User: The starting design is a nanobody against a WG repeat-containing protein from Campylobacter.

Nanobody: QVKLQESGGGLVQPGGSLRLSCASSVPLSKYLAMGWYRQAPGKQRELVAGIAYTGDTKYADSVKGRFTISRDDAKNTVFLQMNSLTTEDTAVYYCNALRLFGFIFHDYWGQGTQVTVSS

Target: MGLIDKSGKFVIKPKFDSIWDFSEGLAKVKLNGKWGFIDKNGEFAIKPKFDDAWSFREGLAGVKLNGKWGFIDKNGEFVIKPKFDSIWSFREGLAKVGLNGKYGLIDKSGKIVIEPKFDDIRY

This is the structural model for those sequences.
Amino acid sequence: MGLIDKSGKFVIKPKFDSIWDFSEGLAKVKLNGKWGFIDKNGEFAIKPKFDDAWSFREGLAGVKLNGKWGFIDKNGEFVIKPKFDSIWSFREGLAKVGLNGKYGLIDKSGKIVIEPKFDDIRY
Amino acid sequence: QVKLQESGGGLVQPGGSLRLSCASSVPLSKYLAMGWYRQAPGKQRELVAGIAYTGDTKYADSVKGRFTISRDDAKNTVFLQMNSLTTEDTAVYYCNALRLFGFIFHDYWGQGTQVTVSS
Repeated sequence: MGLIDKSGKFVIKPKFDSIWDFSEGLAKVKLNGKWGFIDKNGEFAIKPKFDDAWSFREGLAGVKLNGKWGFIDKNGEFVIKPKFDSIWSFREGLAKVGLNGKYGLIDKSGKIVIEPKFDDIRY
Repeated sequence: QVKLQESGGGLVQPGGSLRLSCASSVPLSKYLAMGWYRQAPGKQRELVAGIAYTGDTKYADSVKGRFTISRDDAKNTVFLQMNSLTTEDTAVYYCNALRLFGFIFHDYWGQGTQVTVSS
């Protein structure tokens, strides 16, 4: 028996809860209820720690931590710290974000392009 | 290939202390968890202490308050500080590490180091 198990004890059996297809060289995986990312060598590039995650698009992935969404780079570092209630994947350098029931757009540096003030944004 | 090498075992009187080391041939950041197991003559191997990549630790009930697991990432080494030793702690102590590599979860084991607690 290994050091972490699936039942919430410290020891884990070697079994993923979920594995998804590779996108931009990384695949999101769920282990013990937390999302991380593996590389094509079958190793963790980003160890499991997120409550939810989207696949990488345009170098960034949306991740949920403590109930809020932000974006990380391929090293697992936040480019956009968790603060949004909802997010969409980046497309052509922009991503739709939701905050308090309103929607806006951000760029890949986290700069607000359209403030979250609209009931809907088609993007 | 991952290699784990234990050291620090030996003979000690009851009430004494020992510090075990486990040197890893790869950075500790490659592991999901590391730990120490022990096996006394005629007994099954048991978990003594573990440390997960999150920093969370776990101890067998028989060693809580006496043993402390720690890690030094710069030295690629995990330690077991063993205080207030009793003859019941006499065993071979094994280092273990859990790693995901090649899409497979691997358990790696050291060769073991003998700890003998005797008057």

How does it sit?

Expert: Numbering sequentially along each chain, CDR3 lays Leu100, Phe103 and Phe105 across a largely hydrophobic target surface that includes Phe16, Phe22, Leu31, Ile38 and Phe44. CDR1 and CDR2 reach target Lys47, while binder Lys30 and Arg99 form salt bridges with target Glu43. All structures and outcomes here are computed predictions, untested by experiment. Each round is compared with the template, the best design so far.

User: Round one is L100R+F101Y. Binder Leu100 rests against target Phe16, Gly42, Glu43 and Phe44, and binder Phe101 against Glu43. Is the pair favourable or unfavourable for binding?

Expert: Strongly unfavourable, by prediction. No reliable pose emerges. A charged arginine probably suits the space between the target's aromatic rings poorly, though the tyrosine may contribute.

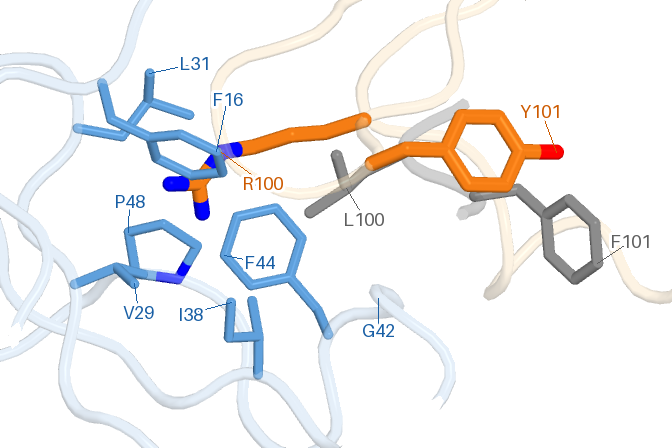
L100R+F101Y overlaid on the template's pose near target Phe16 and Phe44, with old side chains gray, new ones orange and target residues blue. Throughout, dashed lines are the polar contacts of just the one model drawn; the text goes by what most predictions agree on, which may be fewer bonds.

User: In N96R+G102R, binder Asn96 grazes target Leu3, and binder Gly102 makes backbone hydrogen bonds with target Asn41 and Gly42. Do the swaps make the binder stickier?

Expert: No, it is predicted to be far less sticky, and its placement is uncertain. Either arginine could crowd a site that held something much smaller.

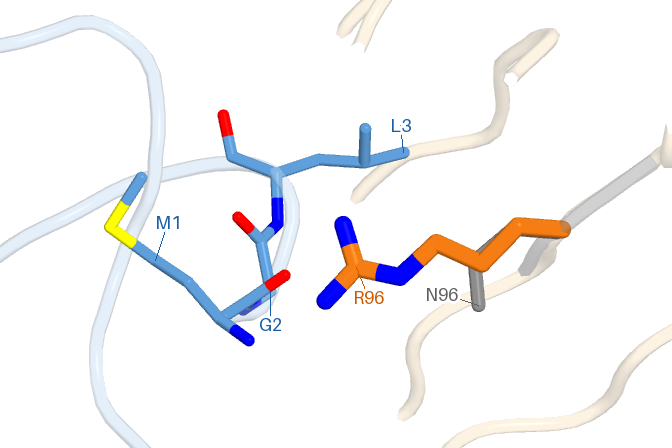
N96R overlaid on the template's pose beside target Met1, Gly2 and Leu3.

User: L100F+F101N returns to the binder pair lying on target Phe16 and Gly42 through Phe44. Does this variant lose affinity?

Expert: Yes, predicted affinity falls sharply, with no dependable pose. Phenylalanine keeps position 100 hydrophobic, so its bulk may be the trouble, or the loss of the ring at 101.

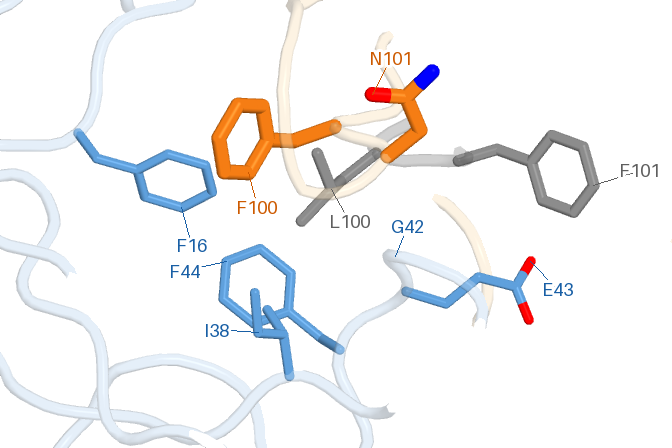
L100F+F101N overlaid on the template's pose near target Phe16, Glu43 and Phe44.

User: With L32F+F103G, binder Leu32 touches target Phe44 and Lys47. Binder Phe103 lies against target Phe22, Ile38 and Lys40 through Gly42, bonding to the Gly42 backbone. Stronger or weaker?

Expert: Weaker, as modelled, and the binder cannot be placed with confidence. Glycine removes a well-packed ring and loosens the backbone, a plausible cost, though the larger residue at 32 could also matter.

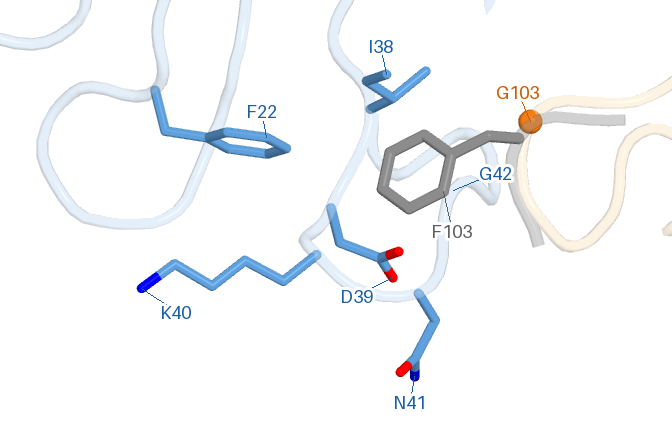
F103G with target Phe22, Ile38 and Lys40 through Gly42.

User: Y31K+D107G changes binder Tyr31, which brushes target Lys47, and binder Asp107, which brushes target Gly2. Is this a stronger binder than the template?

Expert: No, it is computed to be much weaker, without a trustworthy pose. Such faint contacts don't explain the drop. Repulsion from target Lys47 or altered loop shapes are possibilities.

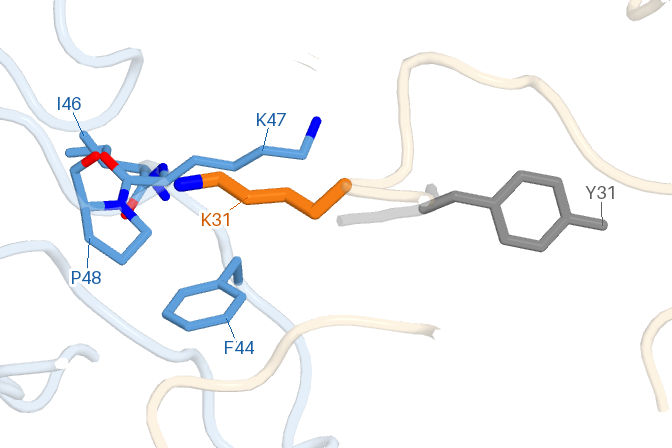
Y31K overlaid on the template's pose near target Phe44, Lys47 and Pro48.

User: Y31F+L32V also replaces binder Tyr31, along with its neighbour that leans on target Phe44 and Lys47. Favourable or unfavourable?

Expert: Very unfavourable in the prediction, which settles on no clear pose. Both swaps look conservative, but valine is shorter and branches nearer the backbone, so it may miss target Phe44. The lost hydroxyl could matter too.

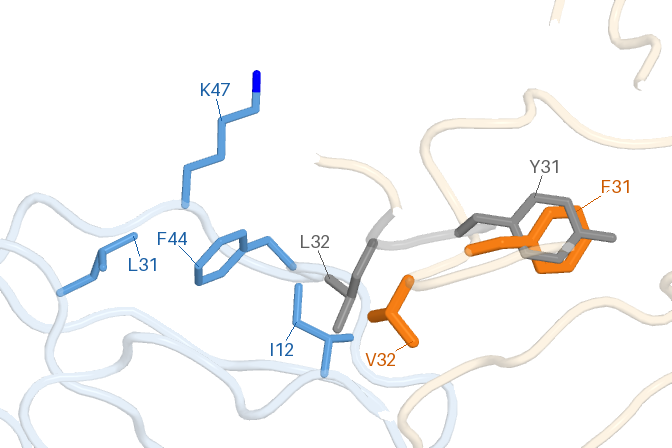
Y31F+L32V with target Ile12, Phe44 and Lys47.

User: In S29D+G102R, both binder residues make hydrogen bonds through their backbones, Ser29 to target Lys47 and Gly102 to target Asn41 and Gly42. Is the variant stickier?

Expert: Yes, it is predicted to be stickier and becomes the template. Asp29 keeps its bond, Arg102 keeps the one to Gly42, and binder Leu98 now meets target Ile12. Aspartate may complement the nearby lysine's charge, but neither swap is isolated. Since Arg102 is accommodated here, Arg96 looks the likelier problem in round two.

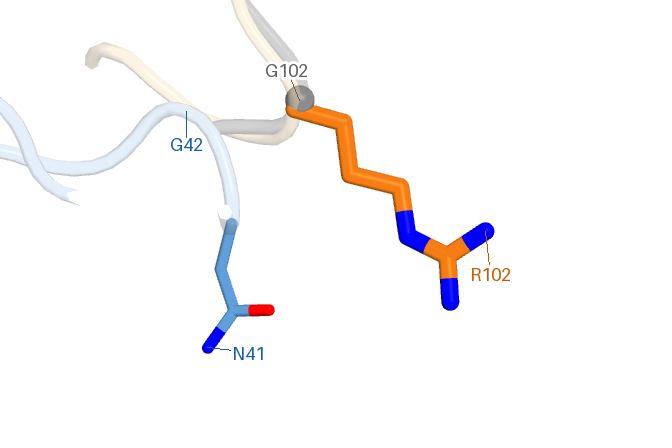
G102R beside target Asn41 and Gly42.

User: Next is Y31H+L32V. In this template, binder Tyr31 still skims target Lys47, while binder Leu32 contacts target Ile12 and Phe44. Is affinity lost?

Expert: Yes, a large loss is expected, and no convincing pose appears. Both variants carrying Val32 fare badly, suggesting that leucine's reach matters, but both also remove Tyr31.

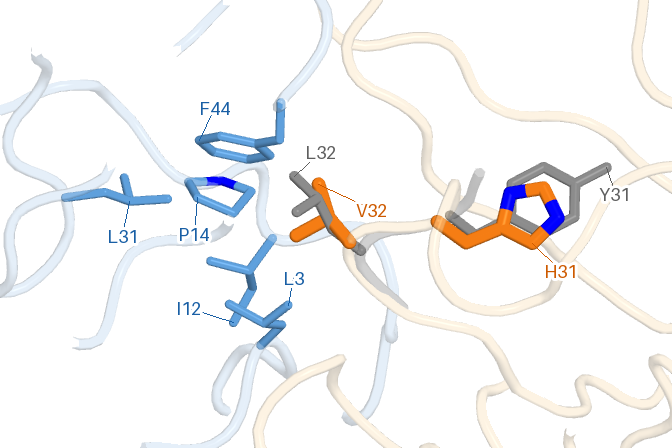
Y31H+L32V with target Ile12, Pro14 and Phe44.

User: D29S+L98D restores the binder's serine at the backbone bond to target Lys47 and replaces the leucine touching target Ile12. Stronger or weaker?

Expert: Weaker, by prediction. Ser29 keeps the bond, but Asp98 finds no lasting contact, the pose shifts, and binder Leu32 also leaves target Ile12. A carboxylate is probably a poor partner for that hydrophobic side chain.

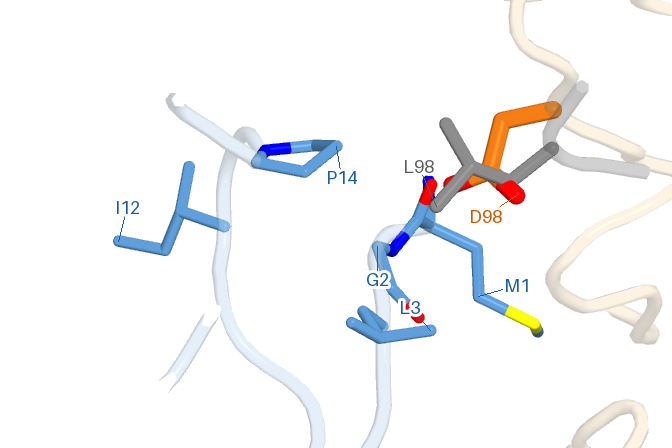
L98D near target Gly2, Ile12 and Pro14.

User: L98M+F105Y changes that same leucine and binder Phe105, which nestles against target Pro14, Lys15, Phe16 and Leu31. Does it bind more strongly than the template?

Expert: No, it is modelled as weaker, in a different pose. Met98 now touches target Trp88 and Lys96, and Tyr105 also touches that lysine. The added hydroxyl may fit the original hydrophobic site poorly, though methionine could share responsibility.

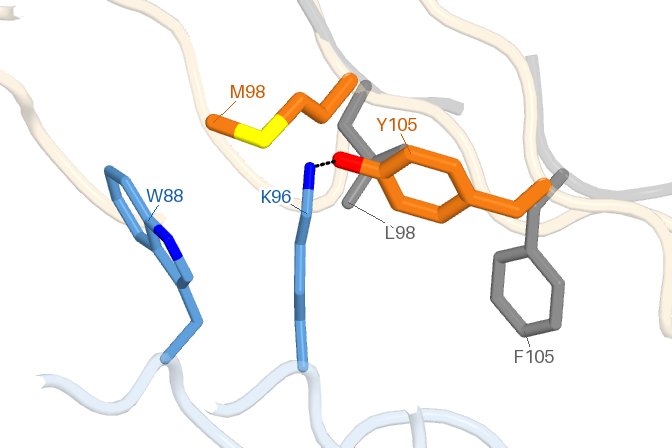
L98M+F105Y near target Trp88 and Lys96, with the template overlaid on the variant's pose.

User: L98F+L100T replaces the binder leucines that cover target Ile12 and the patch around target Phe16 and Phe44. Favourable or unfavourable?

Expert: Unfavourable, as computed. The binder again sits differently, with Phe98 against target Trp88 and Lys96, and Thr100 against target Leu94. A bulkier residue at 98 and a smaller, polar one at 100 probably match the original surface less well.

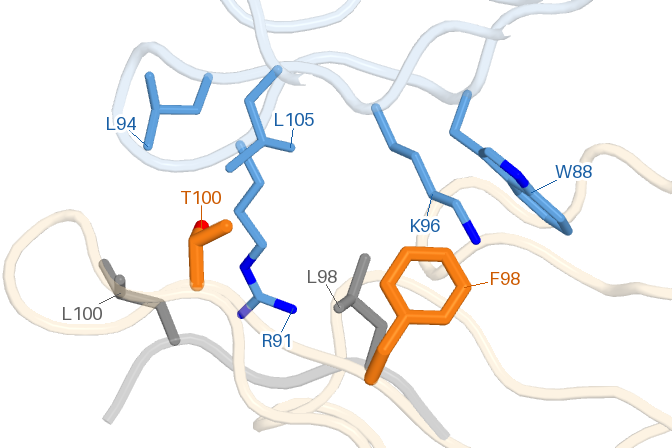
L98F+L100T near target Trp88, Leu94 and Lys96, with the template overlaid on the variant's pose.

User: For L98I+F101V, binder Leu98 starts on target Ile12 and binder Phe101 on target Glu43. Any stickier?

Expert: No, less sticky in the prediction. Ile98 only grazes target Phe10 and Pro14, Val101 hardly reaches target Gly42 and Glu43, and binder Lys30 loses its salt bridge. Both replacements branch close to the backbone, so shape seems to matter beyond hydrophobicity.

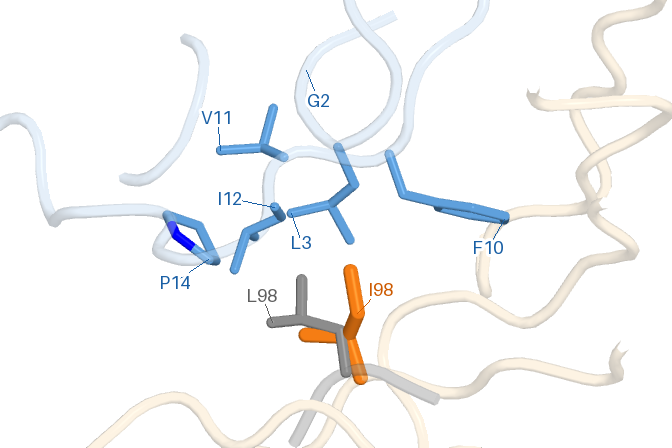
L98I with target Phe10, Ile12 and Pro14.

User: A52L+D56T lies in CDR2. Binder Ala52 lightly touches target Ile4 and Ile12, and binder Asp56 has no consistent partner. Does the variant lose affinity?

Expert: No, it gains predicted affinity and becomes the template. Leu52 rests on target Val11 and Ile12, while Thr56 still lacks a steady partner. Binder Tyr37 gains a hydrogen bond to the target's Ile4 backbone, and binder Leu47 and Leu98 reach target Asp5 and Gly2, respectively, although binder Leu32 leaves target Ile12. Leucine plausibly fills space that alanine left open, but removing the charge at 56 may also help.

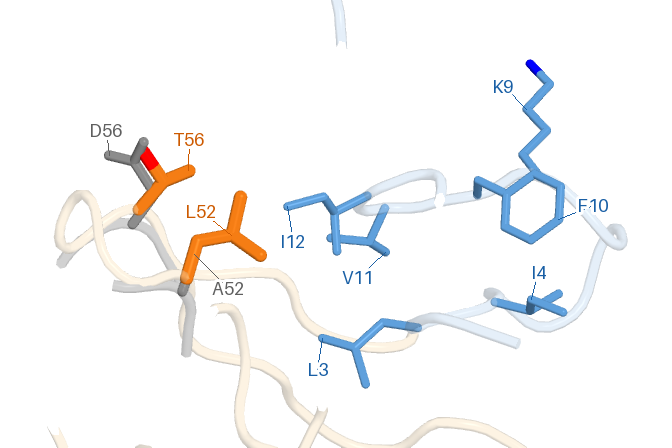
A52L+D56T with target Ile4, Val11 and Ile12.

User: R99Y+L100V changes binder Arg99, salt-bridged to target Glu43, and binder Leu100, still on target Phe16 and Gly42 through Phe44. Stronger or weaker?

Expert: Weaker, as modelled. Tyr99 offers Glu43 a hydrogen bond instead, and Val100 retains only target Phe44. Binder Leu98 loses target Pro14, and binder Phe103 loses target Lys40 and Asn41, suggesting that the loop sits less snugly.

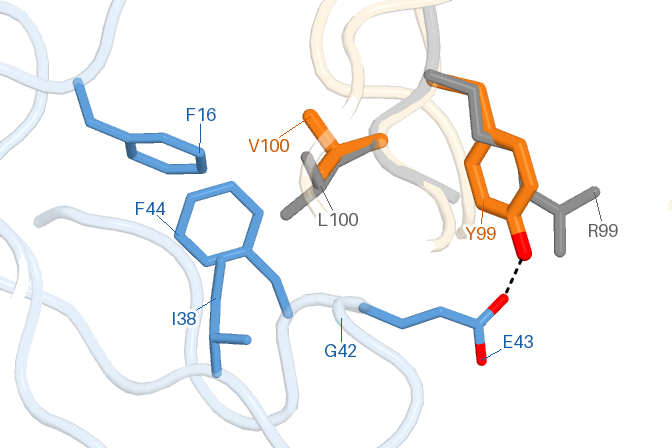
R99Y+L100V with target Phe16, Glu43 and Phe44.

User: R99M+L100V alters the same salt bridge and hydrophobic contact. Is it stronger than the template?

Expert: No, it is expected to be weaker. Met99 has no stable contact, Val100 touches target Phe16 and Phe44, and binder Leu98 and Phe103 suffer the same losses as before. Both variants remove the charge and shorten residue 100, so either change could be responsible.

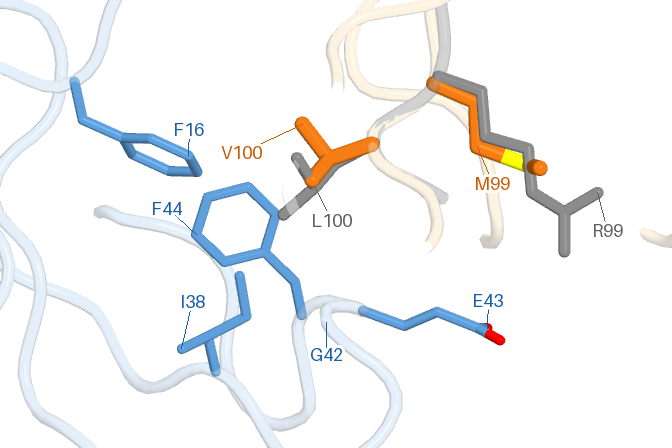
R99M+L100V with target Phe16, Glu43 and Phe44.

User: In K58M+L98T, binder Lys58 lies along target Asp5 and Val11, forming a salt bridge with the aspartate. Binder Leu98 touches target Gly2, Ile12 and Pro14. Favourable or unfavourable?

Expert: Unfavourable, by prediction. Met58 contacts target Ile4 instead, Thr98 holds no steady contact, and binder Leu47 loses target Asp5. The missing charge pair and reduced hydrophobic packing are both plausible causes.

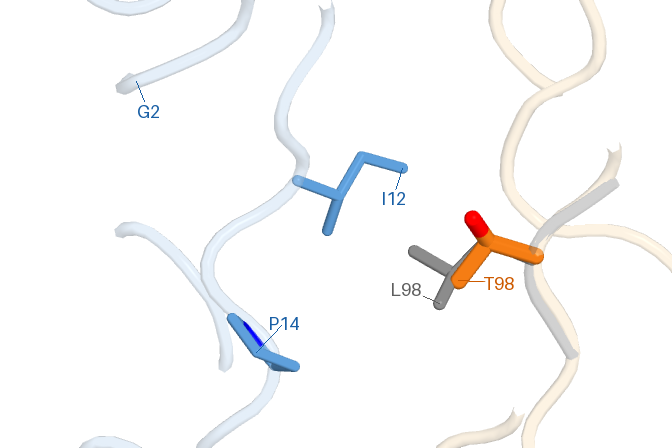
L98T near target Gly2, Ile12 and Pro14.

User: Which design comes out best overall?

Expert: The template carrying S29D+A52L+D56T+G102R. It is predicted to bind far better than the start, with moderate confidence in its interface.

Final design: QVKLQESGGGLVQPGGSLRLSCASSVPLDKYLAMGWYRQAPGKQRELVAGILYTGTTKYADSVKGRFTISRDDAKNTVFLQMNSLTTEDTAVYYCNALRLFRFIFHDYWGQGTQVTVSS

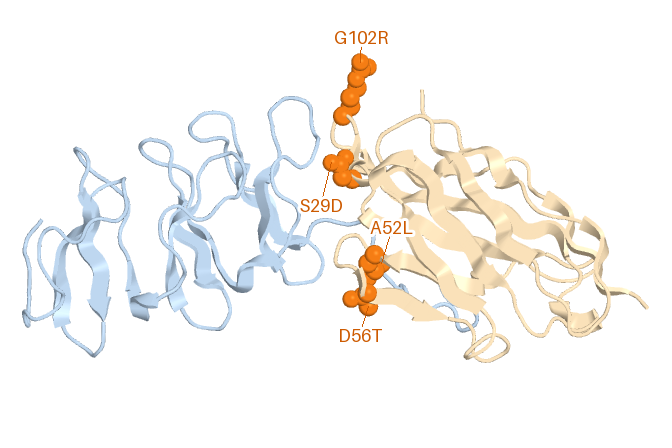
The whole final complex, with the target pale blue, the binder pale orange and side chains differing from the start as orange spheres.

User: What does this target want from a binder?

Expert: The predictions favor a closely fitted hydrophobic CDR3: Leu98 on target Ile12 and Pro14, Leu100 on target Phe16 and Phe44, Phe103 on target Phe22 and Ile38, and Phe105 on target Pro14, Phe16 and Leu31. Binder leucines at 32 and 52 extend that packing, the first on target Phe44 and the second on target Val11 and Ile12.

Around this core, they favor positive side chains at binder positions 58 and 99, facing target Asp5 and Glu43, and keeping binder Tyr31, Phe101 and Asp107. Binder positions 29 and 102 bond through their backbones and accommodate aspartate and arginine, respectively.

They disfavor charge at binder positions 98 and 100, arginine at 96, shortened or reshaped core leucines, and replacement of the CDR3 phenylalanines. Because the swaps all come in pairs, each single-position preference remains an inference.